Interviewer: The target is a DUF4168 domain-containing protein from Hymenobacteraceae.

Target sequence: MKTILFSTCLFLALAFSASAQEAPKNDAVEKTSVSISRRMVQEMGLNEVDFIQVRNLNQERLQKAAQASRTYDNDPSSLETALREIDEEFETKLFRILSNRQLEAYAEFKLKPEGNFLSLVQQVSPKSKKKR

Starting nanobody sequence: QVQLQESGGGLVQPGGSLRLSCAASGFTLRDYLMSWVRQAPGEGREWVSSIGSYTGTTYYADSVKGRFTIARDNVKNTLYLLMDSLKSDDTAVYYCARFPPRGQPGRISWGQGTQVTVSS

Backbone model:
Amino acid sequence: MKTILFSTCLFLALAFSASAQEAPKNDAVEKTSVSISRRMVQEMGLNEVDFIQVRNLNQERLQKAAQASRTYDNDPSSLETALREIDEEFETKLFRILSNRQLEAYAEFKLKPEGNFLSLVQQVSPKSKKKR
Amino acid sequence: QVQLQESGGGLVQPGGSLRLSCAASGFTLRDYLMSWVRQAPGEGREWVSSIGSYTGTTYYADSVKGRFTIARDNVKNTLYLLMDSLKSDDTAVYYCARFPPRGQPGRISWGQGTQVTVSS
Repeated sequence: MKTILFSTCLFLALAFSASAQEAPKNDAVEKTSVSISRRMVQEMGLNEVDFIQVRNLNQERLQKAAQASRTYDNDPSSLETALREIDEEFETKLFRILSNRQLEAYAEFKLKPEGNFLSLVQQVSPKSKKKR
Repeated sequence: QVQLQESGGGLVQPGGSLRLSCAASGFTLRDYLMSWVRQAPGEGREWVSSIGSYTGTTYYADSVKGRFTIARDNVKNTLYLLMDSLKSDDTAVYYCARFPPRGQPGRISWGQGTQVTVSS
């Protein structure tokens, strides 16, 4: 008779439990997402439902931006393209949530350093050592 | 100078079709997130559709999905909204809008609008 294969399931469960539970979420993404979303409440007059949606959208774009920064560390052209697409997807989703007045307030807010997407990306990206 | 000029609106029966145009000057359409937004009498403006820069990913409000098509002609530098199966709820002034690009200062640029009326 052939050997029983049921032992494989138990071994797989042990391997899975070793690391993932304590793996940090991207703490910079979480903090930056909350911070920028609170500022957007102030700048645009978001209600509680809109705030939750906007915070989720900010977390999504900043997670994608952090990943793009790692993926394209040596490729500024590809990084620029990826960041543009990430931000345009975010802005299109804002069109679905925000009134026109709130969208105009957002367009004004993004001119400020604290609302500028590239500045936010720096807060969530792995820091590169400056070369002089 | 940036200019957006809408045209193609008019009176149409329910179930009819229209094509709106937005001629752009002073910038290259393909470089920008472009949108259609509409405003019914006495209402706030409602987002209708967007097309992203370069690759041209399209987005639609649920109220128009499957009936409206956003498109652009980069040679003519013109944005379009193809509207099919029109309903009385589609009656509005339709505006095209240019959203400022990432990393550049600026406001949303708006056209003057074109009236669409769907008679019941």

Designer: All structures and binding changes here are computed predictions, not measurements.

Interviewer: If the nanobody acquires p.Ser53Arg, p.Arg102Lys and p.Arg107Asn, which way does binding move?

Designer: Downward, the predictions say. In the parent sequence, binder Ser53 hydrogen-bonds to target Glu88, while binder Arg102 and Arg107 form salt bridges with target Glu80 and Glu108. The mutant has no reliable pose. Disturbing those polar contacts may be costly, but no single change can be blamed.

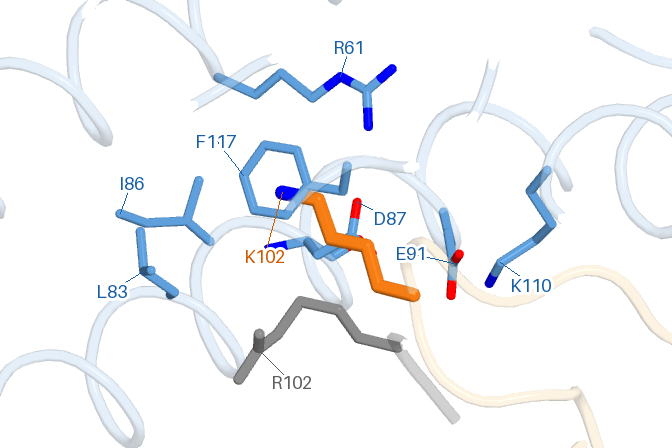
The p.Arg102Lys site, old side chain gray and new orange, with target Leu83, Asp87 and Phe117 in blue. Throughout, dashed lines are the polar contacts of just the one model drawn; some don't hold up in repeat predictions, and the text doesn't count them.

Interviewer: Is p.Phe99Val harmful or helpful to the complex?

Designer: Harmful, by prediction. Phe99, in the binder's CDR3 loop, rests against target Glu91, Phe95, Tyr106 and Lys110. With valine, the binder cannot be placed confidently. A small branched side chain probably cannot fill the ring's space.

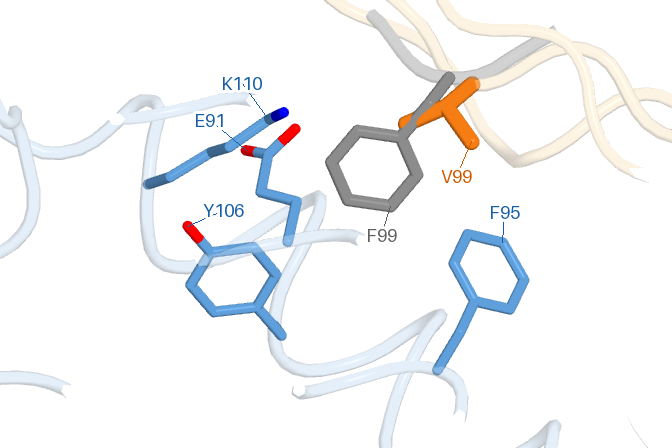
The p.Phe99Val site with target Glu91, Phe95, Tyr106 and Lys110.

Interviewer: Do p.Leu33Asp, p.Tyr54Phe and p.Pro101Thr damage the interface?

Designer: Yes, predicted binding suffers, and the pose is uncertain. Binder Leu33, in CDR1, normally lies against target Glu88 and Phe95, and binder Tyr54 against target Arg84; binder Pro101 has no steady partner. Aspartate beside a glutamate and a ring is a plausible, though unisolated, cause.

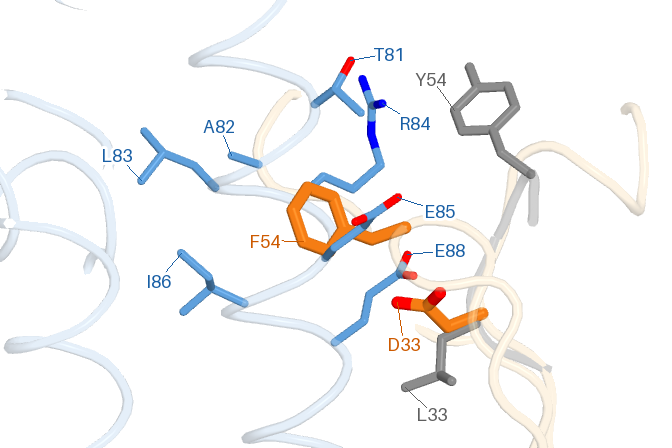
The p.Leu33Asp and p.Tyr54Phe sites with target Arg84, Glu85 and Glu88.

Interviewer: Is binding lower or higher after p.Ser35Asn, p.Pro105Val and p.Arg107Lys?

Designer: Essentially the same in the predictions, so the parent sequence stays. Binder Asn35 and Val105 sit more snugly on target Phe95 and Leu111, but the salt bridge to target Glu108 disappears, as does binder Arg102's hydrogen bond to target Glu80. Gains and losses may cancel.

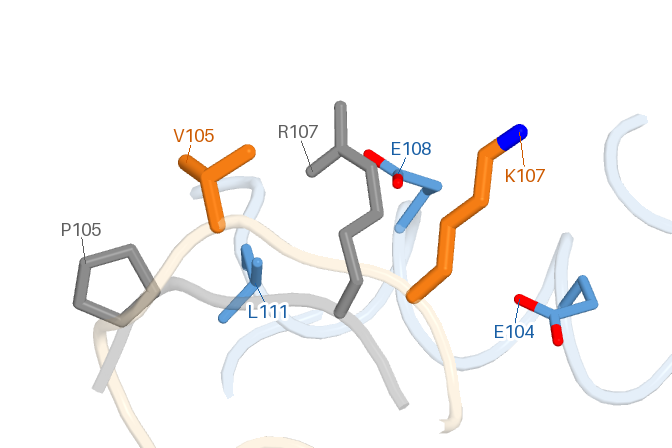
The p.Arg107Lys and p.Pro105Val sites with target Glu104, Glu108 and Leu111.

Interviewer: Are p.Arg102Phe, p.Gly103Leu and p.Arg107Lys favourable or unfavourable?

Designer: Favourable, as modelled, and this mutant becomes the parent sequence. Binder Phe102 lies against target Glu80, Leu83, Arg84, Asp87 and Phe117, and binder Leu103 reaches target Leu118. The salt bridges to target Glu80 and Glu108 go, but so does a positive charge near target Arg84. Nonpolar packing and reduced repulsion may outweigh the losses.

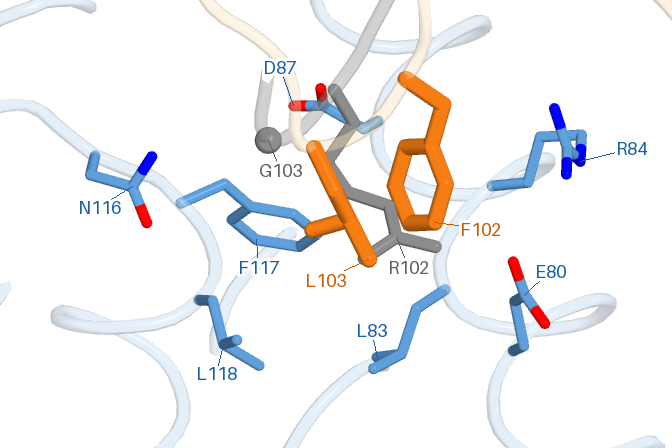
The p.Arg102Phe and p.Gly103Leu sites with target Leu83, Arg84, Phe117 and Leu118.

Interviewer: If the parent sequence acquires p.Leu33Ile, where does binding go?

Designer: Downward, by prediction. Leucine only grazes target Glu88, Glu91 and Thr92 in this background, whereas isoleucine presses against Glu88 and Phe95. The contacts therefore don't explain the decline.

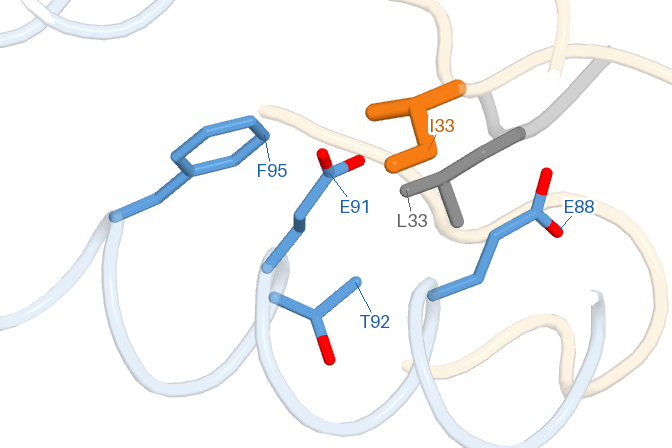
The p.Leu33Ile site with target Glu88, Glu91, Thr92 and Phe95.

Interviewer: Are p.Leu33Ala, p.Phe102Tyr and p.Gly106Thr harmful or helpful?

Designer: Very harmful in the predictions, leaving no dependable pose. Alanine shortens the side chain near target Glu88, tyrosine adds a hydroxyl near target Leu83 and Phe117, and threonine replaces a flexible glycine beside target Ala107 and Leu111. Any of these could contribute.

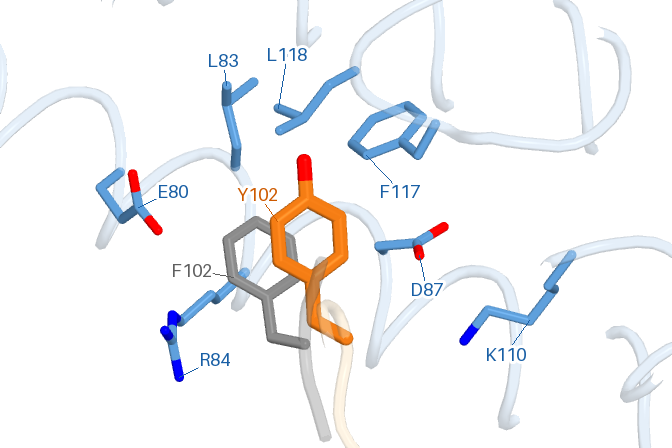
The p.Phe102Tyr site with target Leu83, Arg84, Asp87 and Phe117.

Interviewer: Do p.Phe102Asn, p.Leu103Trp and p.Pro105Ser damage the interface?

Designer: No, binding is expected to hold, though the changes aren't kept. Binder Asn102 trades ring packing for hydrogen bonds to target Asp87 and, through backbone, Asn116. Binder Trp103 meets target Arg84 instead of Leu118, while binder Ser105 only skims target Leu111. Polar contacts may be able to stand in for the ring.

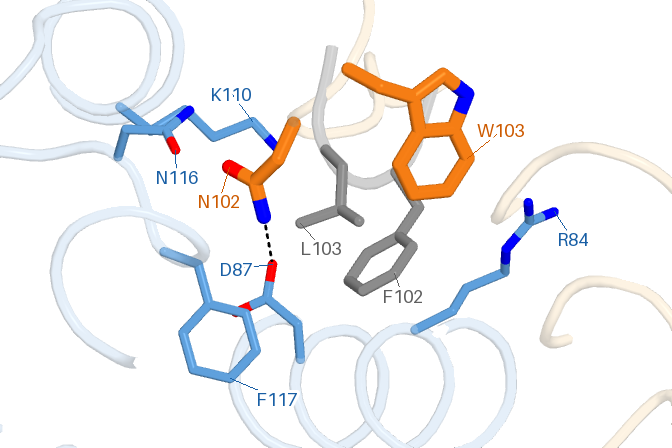
The p.Phe102Asn and p.Leu103Trp sites with target Arg84, Asp87 and Asn116.

Interviewer: Is binding lower or higher after p.Ser50Pro?

Designer: Far lower, as computed, with no convincing pose. Binder Ser50, in CDR2, only brushes target Thr92, so the cause may be structural: proline restricts the backbone and removes its hydrogen-bond donor.

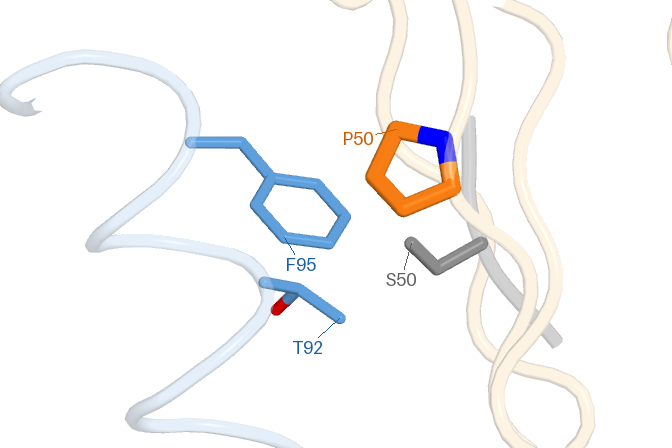
The p.Ser50Pro site with target Thr92 and Phe95.

Interviewer: Is p.Pro105Lys favourable or unfavourable?

Designer: It is predicted to be neutral, and the parent sequence stays. Proline and lysine both lean on target Leu111. Lysine's hydrocarbon stem may supply that contact while its charge stays in water.

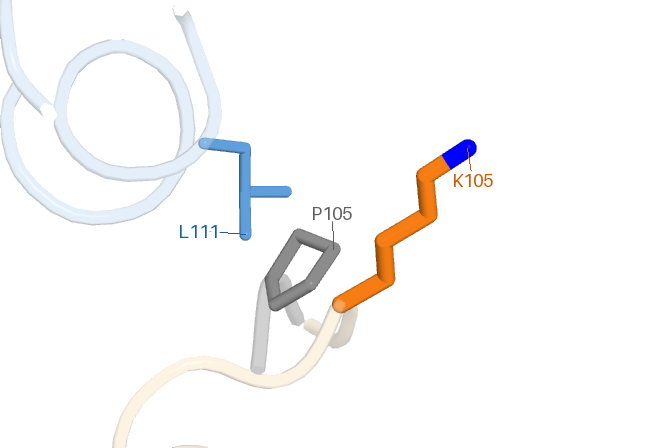
The p.Pro105Lys site with target Leu111.

Interviewer: Does binding get worse or better with p.Ser35Thr, p.Ser53Ile and p.Ile108Phe?

Designer: Much worse, by prediction, and the pose is unresolved. Isoleucine lacks the hydroxyl that binder Ser53 offers target Glu88. Binder Ser35 and Ile108 make only glancing contact with target Phe95 and Leu103, but larger replacements might crowd their surroundings. These effects can't be separated.

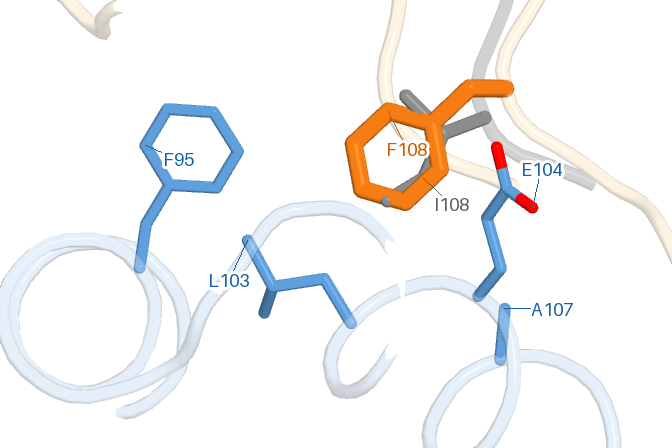
The p.Ile108Phe site with target Phe95, Leu103, Glu104 and Ala107.

Interviewer: With p.Leu33Pro, p.Ser50Gly and p.Lys107Gln, which direction would binding move?

Designer: Sharply downward in the predictions, with no trustworthy placement. The original residues only lightly touch the target, around its Glu88, Thr92 and Glu108. Rigid proline and flexible glycine may instead unsettle the strands supporting the binder's loops.

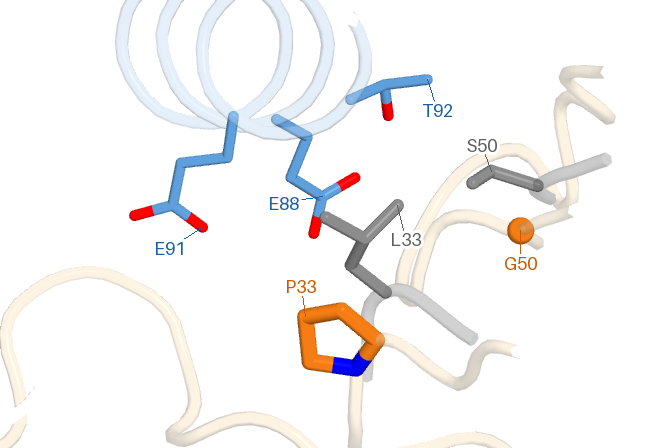
The p.Leu33Pro and p.Ser50Gly sites with target Glu88, Glu91 and Thr92.

Interviewer: Are p.Gly52Thr, p.Tyr54Val and p.Ile108Leu harmful or helpful?

Designer: Helpful, as modelled, and all three join the parent sequence. Where glycine hardly reaches target Glu88, binder Thr52 rests on it and hydrogen-bonds to target Glu85. Binder Val54 grazes target Arg84 and Glu85, where tyrosine has no steady contact. Binder residue 108 goes from brushing target Leu103 to lying against Glu104. A new hydroxyl plausibly suits this acidic helix, but the credit belongs to the set.

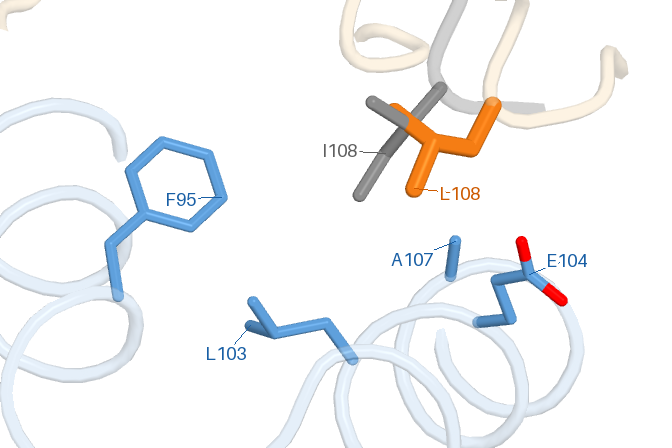
The p.Ile108Leu site with target Phe95, Leu103, Glu104 and Ala107.

Interviewer: Do p.Ser50Tyr, p.Ser53Pro and p.Phe99Ile damage the interface?

Designer: Yes, predicted binding suffers badly, and no clear pose emerges. Proline cannot donate serine's hydrogen bonds to target Glu88, and isoleucine lacks the ring that meets target Glu91, Phe95 and Tyr106. Tyrosine may also be too bulky beside target Thr92.

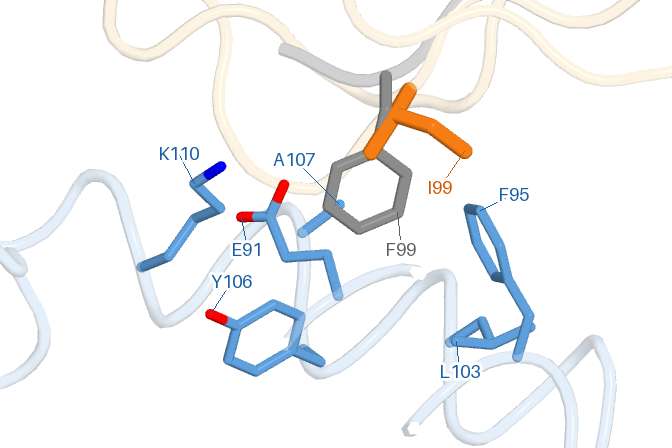
The p.Phe99Ile site with target Glu91, Phe95 and Tyr106.

Interviewer: Is binding lower or higher after p.Ser53Asn, p.Pro105Val and p.Gly106Asn?

Designer: Far lower, by prediction. Binder Asn53 meets target Arg84 and keeps the backbone hydrogen bond to target Glu88, but loses the side-chain bond. Binder residues 105 and 106 still just skim target Leu111. The lost bond is a reasonable suspect, although replacing glycine could also strain CDR3.

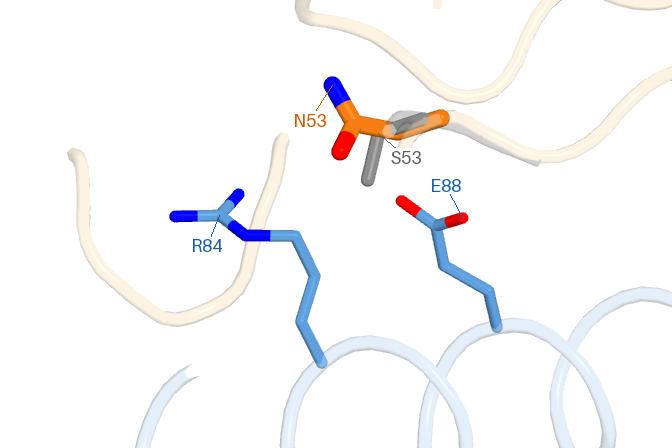
The p.Ser53Asn site with target Arg84 and Glu88.

Interviewer: Is p.Pro101Ser favourable or unfavourable?

Designer: Favourable, as computed, and it is kept. Either residue only grazes target Lys110, so direct contact doesn't explain the gain. Elsewhere, binder Tyr60 gains a backbone hydrogen bond to target Arg96, and binder Leu103 settles against target Arg84. Removing proline may let the binder seat itself better.

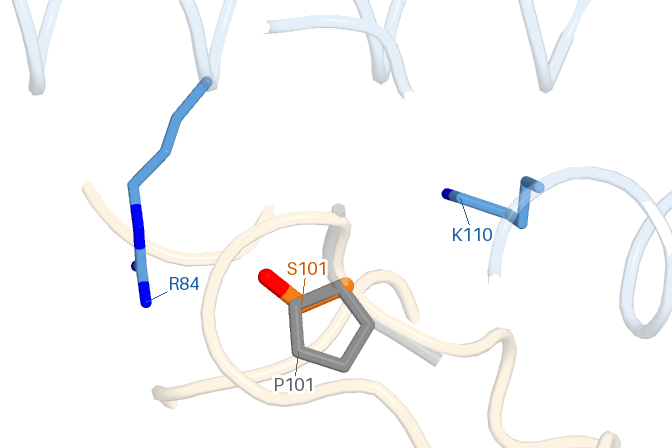
The p.Pro101Ser site with target Arg84 and Lys110.

Interviewer: Which design is best overall?

Designer: The one carrying p.Gly52Thr, p.Tyr54Val, p.Pro101Ser, p.Arg102Phe, p.Gly103Leu, p.Arg107Lys and p.Ile108Leu. It is predicted to bind far better than the start, with a confidently modelled interface.

Final sequence: QVQLQESGGGLVQPGGSLRLSCAASGFTLRDYLMSWVRQAPGEGREWVSSITSVTGTTYYADSVKGRFTIARDNVKNTLYLLMDSLKSDDTAVYYCARFPSFLQPGKLSWGQGTQVTVSS

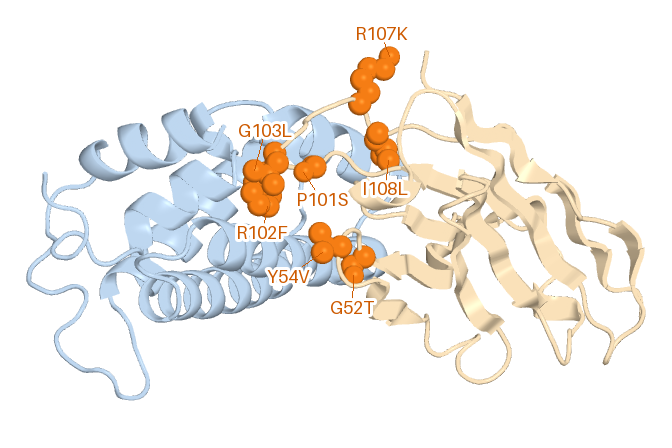
The whole final complex, target pale blue and binder pale orange, with side chains that differ from the start as orange spheres.

Interviewer: What does this target want from a binder?

Designer: The predictions favour small hydroxyl side chains in CDR2, with binder Thr52, Ser53 and Thr55 hydrogen-bonding to target Glu85 or Glu88. Around target Phe95 they favour nonpolar packing from binder Leu33 and aromatic Phe99, alongside framework Trp47. Binder Phe102 suits the patch at target Leu83, Phe117 and Leu118, although asparagine is tolerated in one combination. The favoured CDR3 also has serine at 101 and leucines at 103 and 108, while binder Arg45 and Trp110, never varied, hydrogen-bond to target Asn100 and Glu104.

Binder position 105 looks tolerant, and the salt bridge from binder position 107 dispensable. The predictions argue against proline at binder position 50, valine at 99 and even isoleucine at 33. Every mutant replacing binder Ser53 or Gly106 also fares worse, though always alongside other changes, so keeping both is the safer choice.